# Antibody Fv design against ferrous iron transport protein A

Target, ferrous iron transport protein A (Terrabacteria group): MNTTLDRLSPGETATVTALDVEGPQRRRLMDLGILPGTRIRADRSSPLGDPTAYLVRGSLLVLRRNHAGRIHVDRHQG

Starting Fv: VH: EVQLVESGGGLVQPGGSLRLSCAASGFTIDSYIMVWVRQAPGKGLEWVAFIEHVFGDTYYADTMKGRFTISRDNSKNTLYLQMNSLRAEDTAVYYCTRIDSRKGISDVWGQGTLVTVSS VL: DIQMTQSPSSLSASVGDRVTITCSASSSINYVYWYQQKPGKSPKPWIYRTSNLESGVPSRFSGSGSGTDFTLTISSLQPEDFATYYCQHGVIVSGTFGQGTKVEIK

The site ran from a target helix (Q25, R28, L29) across a strand (L60 to L63) to R64 and H67, and included D43 to A53. The heavy chain (HC) covered the helix, strand and R64, largely through CDR-H2, while the light chain (LC) lay against target D43, S46 and A53.

Antibody residues are marked HC or LC and numbered sequentially along each chain. All binding effects described here were computed from predicted structures, and none was measured at the bench. Each step was made on the baseline, the best design up to that point.

Step 1. HC D57→L / LC R49→A / LC I92→N was strongly disfavored by the calculation. HC D57 had hydrogen-bonded to target H67 and rested on R64, LC R49 had grazed target G58, and LC I92 had covered target S46 and A53. The variant could not be placed reliably, so no single replacement could be blamed.

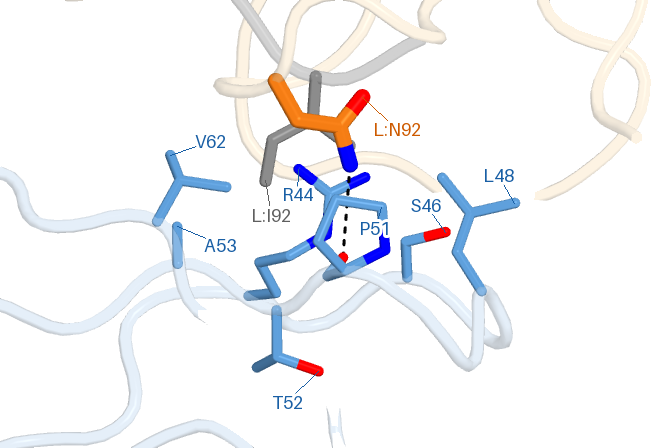
LC I92→N near target S46, A53 and V62, with the old side chain gray, the new one orange and target residues blue. These views use one predicted model apiece and draw its polar contacts as dashes; the text follows the consensus of the predictions, so the two can differ.

Step 2. HC F55→Y left predicted binding about the same and was not kept. Tyrosine still met target Q25, L63 and H67 but lost V21, while HC H53 gained a backbone hydrogen bond to target R28. Either aromatic ring seemed acceptable here.

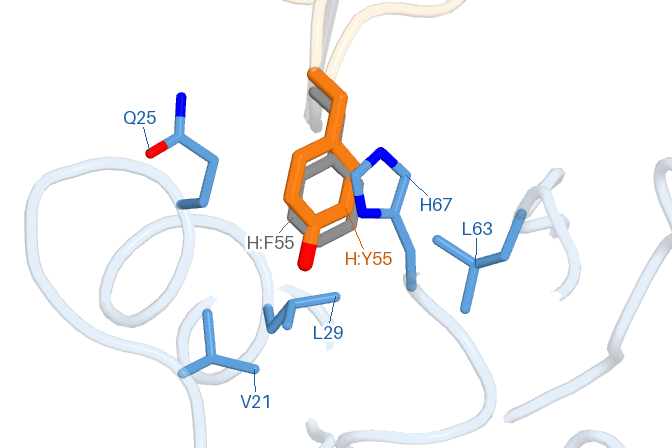
HC F55→Y among target V21, Q25, L63 and H67.

Step 3. HC R102→V made little difference to the calculation, and the baseline stood. Both side chains only brushed target G58 and S59, so arginine probably contributed little in this background.

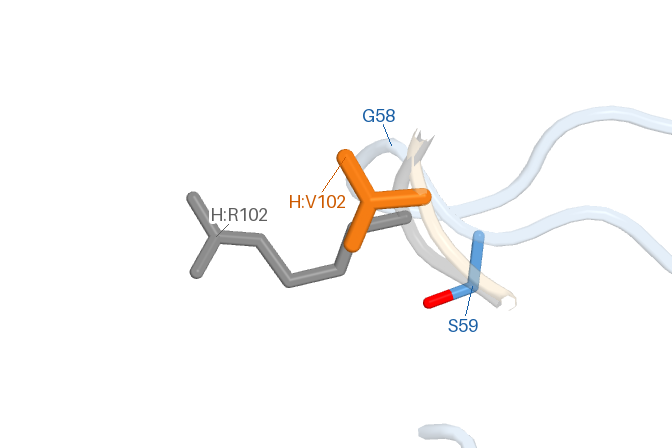
HC R102→V beside target G58 and S59.

Step 4. HC Y59→D was predicted to boost binding greatly and became the baseline. Tyrosine had leaned on target P51 and R64, whereas aspartate formed a salt bridge with R64. HC T58 added a backbone hydrogen bond to that arginine, and HC F50 took over target P51. Pairing the positive charge was apparently worth more than laying a ring against it.

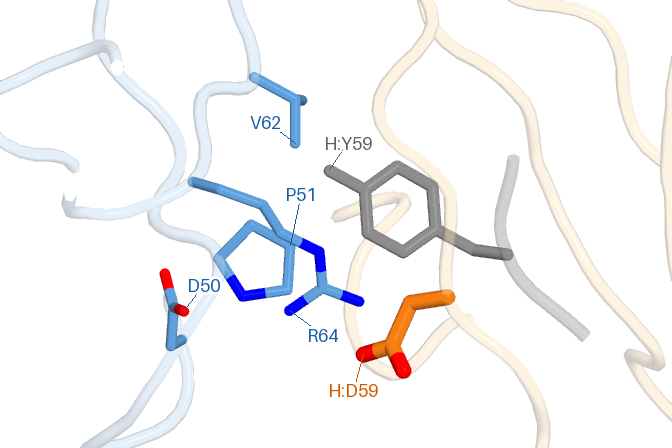
HC Y59→D with target P51 and R64.

Step 5. HC D30→E / HC S101→W / HC R102→M was predicted to diminish binding sharply and was dropped. HC E30 formed a salt bridge to target R28 in place of a backbone hydrogen bond. HC W101 reached target L32 and S59 but gave up the backbone pairing with L60, and HC M102 lost a hydrogen bond to the backbone of target R57. The new packing may not have repaid those bonds.

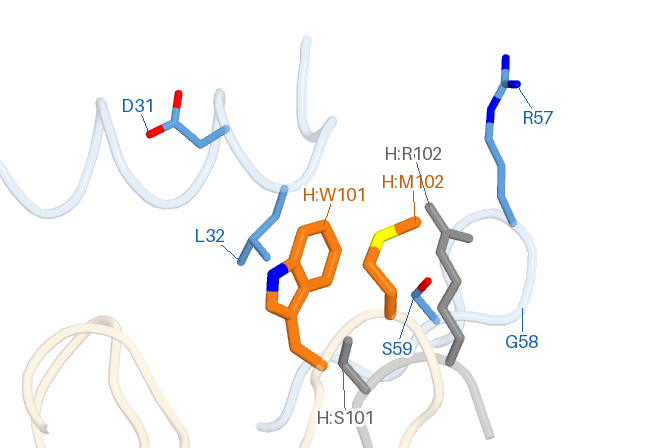
HC S101→W / HC R102→M near target L32, R57 and S59.

Step 6. HC S31→W / HC F50→W was disfavored by the calculation and set aside. HC S31 had only skimmed target R28, while tryptophan covered R28, D31 and L32. HC W50 met target P51 and V62 as phenylalanine had. The contacts did not explain the decline.

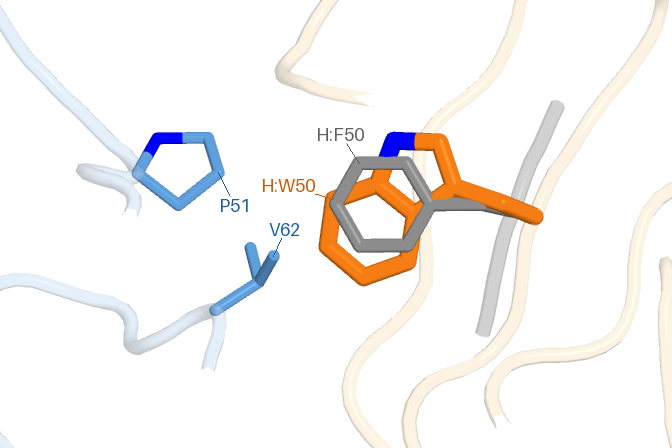
HC F50→W beside target P51 and V62.

Step 7. HC V54→I was neutral in the prediction and was not adopted. Isoleucine kept valine's contacts with target Q25, R28 and L29 and extended to L32 and L61. There seemed to be room for an extra methyl group, but no reward for it.

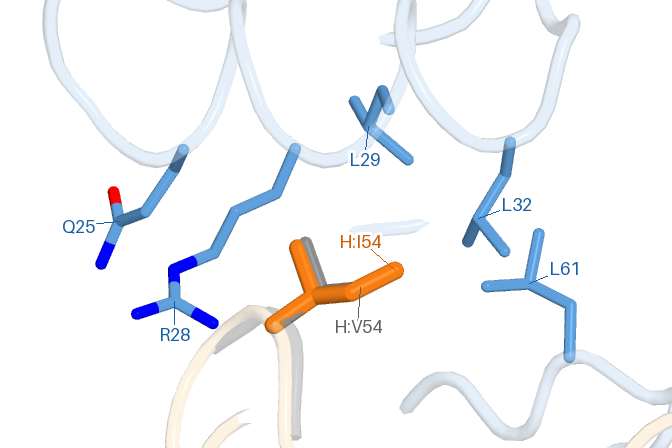
HC V54→I among target Q25, R28, L29, L32 and L61.

Step 8. HC H53→G / HC F55→L / HC D57→Q was heavily disfavored by the calculation and discarded. In the baseline, HC H53 made a backbone hydrogen bond to target R28, HC F55 sat among target V21, Q25, L29, L63 and H67, and HC D57 bonded to target H67 and the R64 backbone. No dependable pose emerged, perhaps because too much of CDR-H2 changed at once.

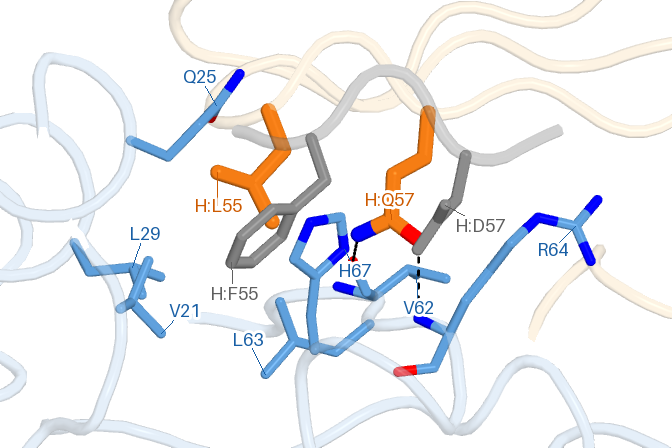
HC F55→L / HC D57→Q near target V21, L63, R64 and H67.

Step 9. HC F50→I / LC N30→G / LC S94→F was predicted to diminish binding substantially, so the baseline remained. HC I50 no longer reached target P51 and V62, and LC G30 lost the hydrogen bond to target D43. LC F94 spread over target R44 to S46, P51 and T52, where serine had hardly met P47, but this apparently did not compensate.

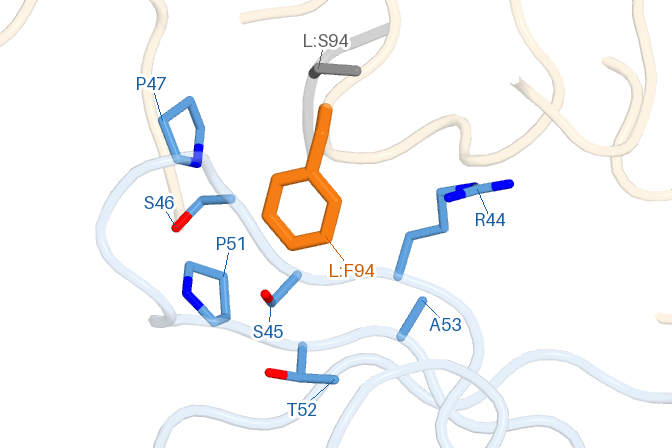
LC S94→F beside target R44, S46, P51 and T52.

Step 10. LC V91→I left the computed result essentially unchanged and was not retained. Its contact shifted from target S45 to L60, seemingly an even trade.

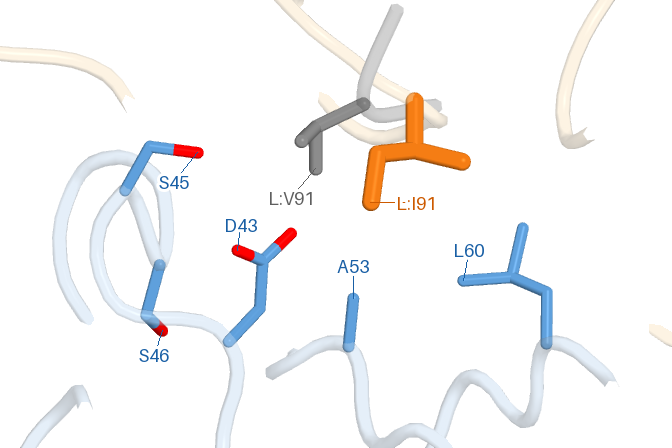
LC V91→I with target S45 and L60.

Step 11. HC I33→M / HC H53→E / LC I92→W was favored by the calculation, and all three were carried forward. LC I92 had rested on target L60 and V62; tryptophan kept V62 and spanned R44 to S46, P51 and A53. HC M33 held target V62 but released L60, and HC E53 lost the backbone bond to target R28. The broad indole ring was a plausible source of the gain, though it was never tested alone.

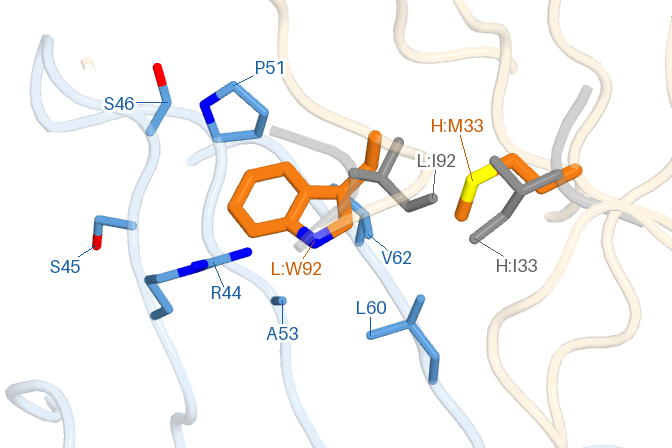
LC I92→W / HC I33→M among target R44, S46, P51, L60 and V62.

Step 12. HC D59→G was predicted to diminish binding and was rejected. The salt bridge to target R64 disappeared, and LC W92 slid from target S45, S46 and P51 toward L60. With step 4, this suggested that the carboxylate itself mattered, beyond the removal of a bulky tyrosine.

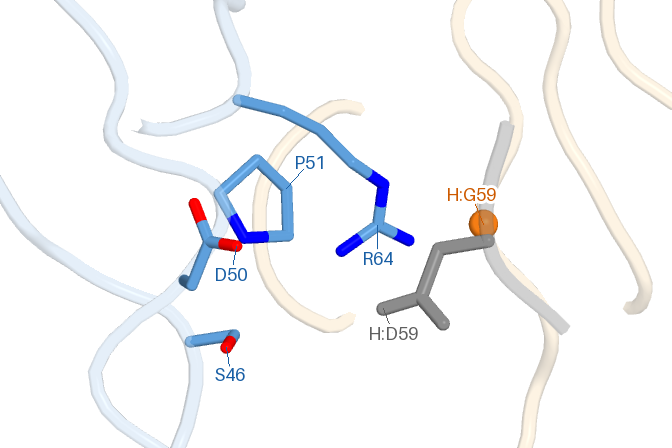
HC D59→G near target S46, P51 and R64.

Step 13. LC R49→L was strongly disfavored by the calculation, and arginine stayed. In this baseline it hydrogen-bonded to the backbone of target G58, whereas leucine made no lasting contact. Reaching that backbone probably required a long hydrogen-bond donor, which the alanine in step 1 also could not supply.

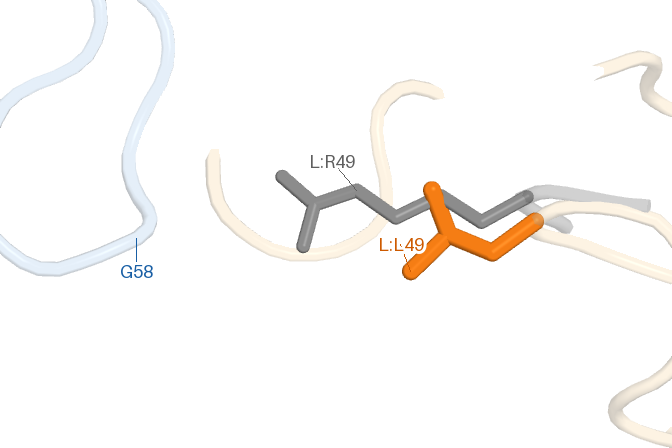
LC R49→L beside target G58.

Step 14. HC V54→I, repeated on the newer baseline, had no appreciable predicted effect, and valine was kept. Isoleucine retained target Q25 and L29 but lost R28. Its contacts differed from those in step 7, yet the outcome matched, suggesting a position tolerant of either side chain.

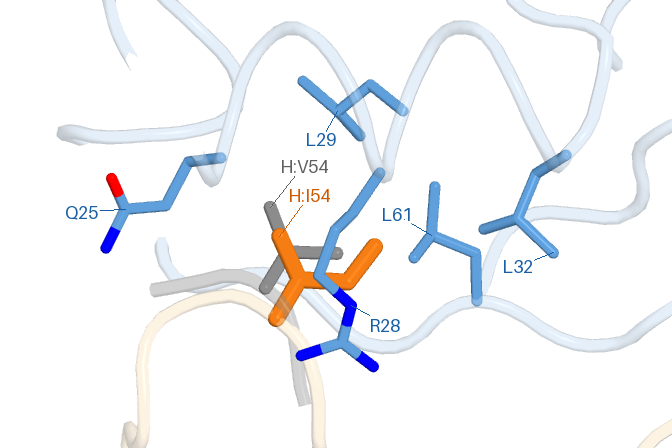
HC V54→I with target Q25, R28 and L29.

Step 15. HC E52→D / HC R102→Q / LC V93→L was predicted to diminish binding greatly and was abandoned. HC D52 stayed at the margin of target V62 and L63, and HC Q102 preserved a hydrogen bond to target S59. LC L93 settled on target S46, where valine had grazed R44. Nothing in these contacts accounted for so large a loss.

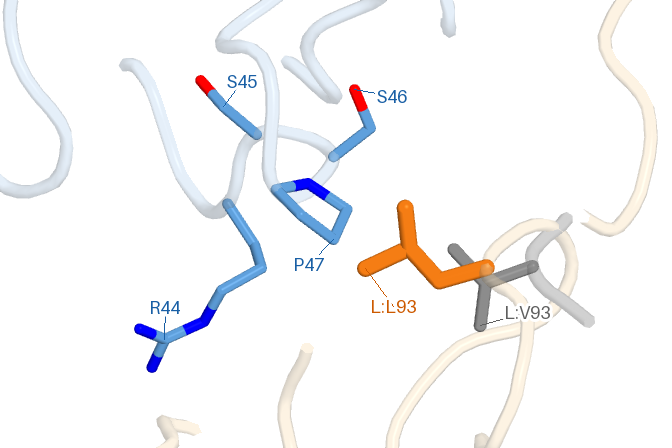
LC V93→L near target R44 to P47.

Step 16. HC G104→D / LC V32→A was predicted to boost binding, and both entered the baseline. HC D104 lay against target L60, where glycine had made no stable contact. LC position 32 had no steady contact with the target before or after, so any effect there was presumably indirect. The two contributions could not be separated.

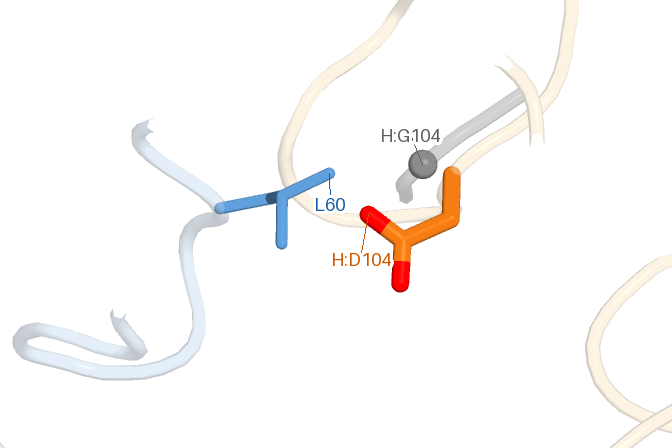
HC G104→D beside target L60.

Step 17. LC H89→T was disfavored by the calculation, so histidine remained. It had held target R44 through backbone and side-chain hydrogen bonds, while threonine scarcely reached it. The shorter side chain probably could not sustain that arrangement.

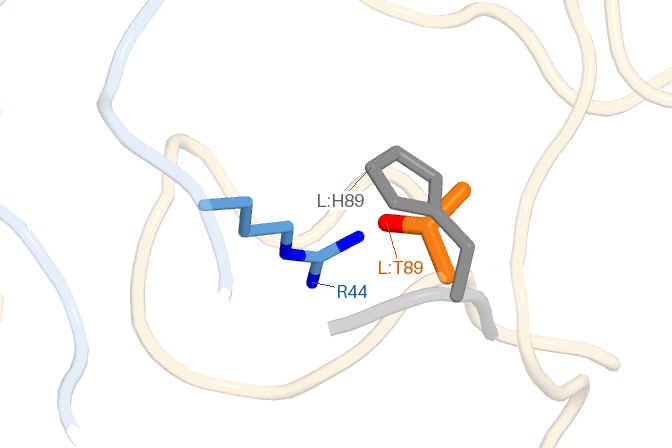
LC H89→T beside target R44.

The best design came from step 16 and was strongly favored over the start by the calculation. It carried HC I33→M / HC H53→E / HC Y59→D / HC G104→D / LC V32→A / LC I92→W, and its interface was predicted with confidence.

Final Fv: VH: EVQLVESGGGLVQPGGSLRLSCAASGFTIDSYMMVWVRQAPGKGLEWVAFIEEVFGDTDYADTMKGRFTISRDNSKNTLYLQMNSLRAEDTAVYYCTRIDSRKDISDVWGQGTLVTVSS VL: DIQMTQSPSSLSASVGDRVTITCSASSSINYAYWYQQKPGKSPKPWIYRTSNLESGVPSRFSGSGSGTDFTLTISSLQPEDFATYYCQHGVWVSGTFGQGTKVEIK

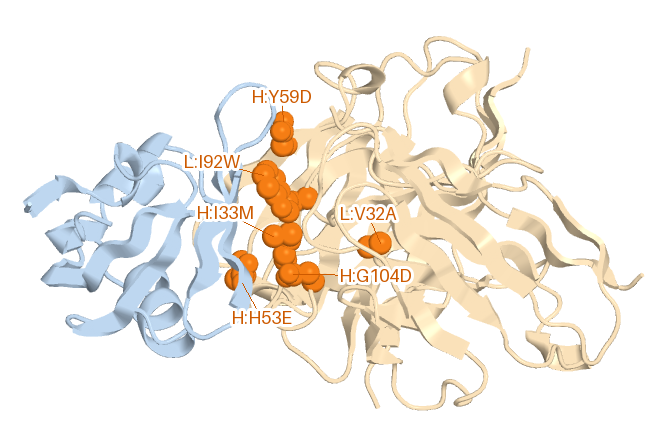
The final complex, with the target pale blue, the Fv pale orange and side chains that differ from the start as orange spheres.

Against this target, the predictions favored specific polar partners around a hydrophobic center. Single replacements gave the clearest evidence: an acid at HC 59 for target R64, arginine at LC 49 for the target G58 backbone, and histidine at LC 89 for target R44. Either phenylalanine or tyrosine served at HC 55, and valine or isoleucine at HC 54, against the target helix.

Other preferences rested on combined replacements and were less certain. The favored design surrounded target V62 with HC M33, HC F50 and LC W92, and met target L60 with the HC S101 backbone and HC D104. It also kept HC D30 on target R28 and HC D57 on target R64 and H67. The predictions argued against removing the polar anchors, rewriting HC 53, 55 and 57 together, or adding bulk merely to touch more surface, since several variants with wider contact fared worse.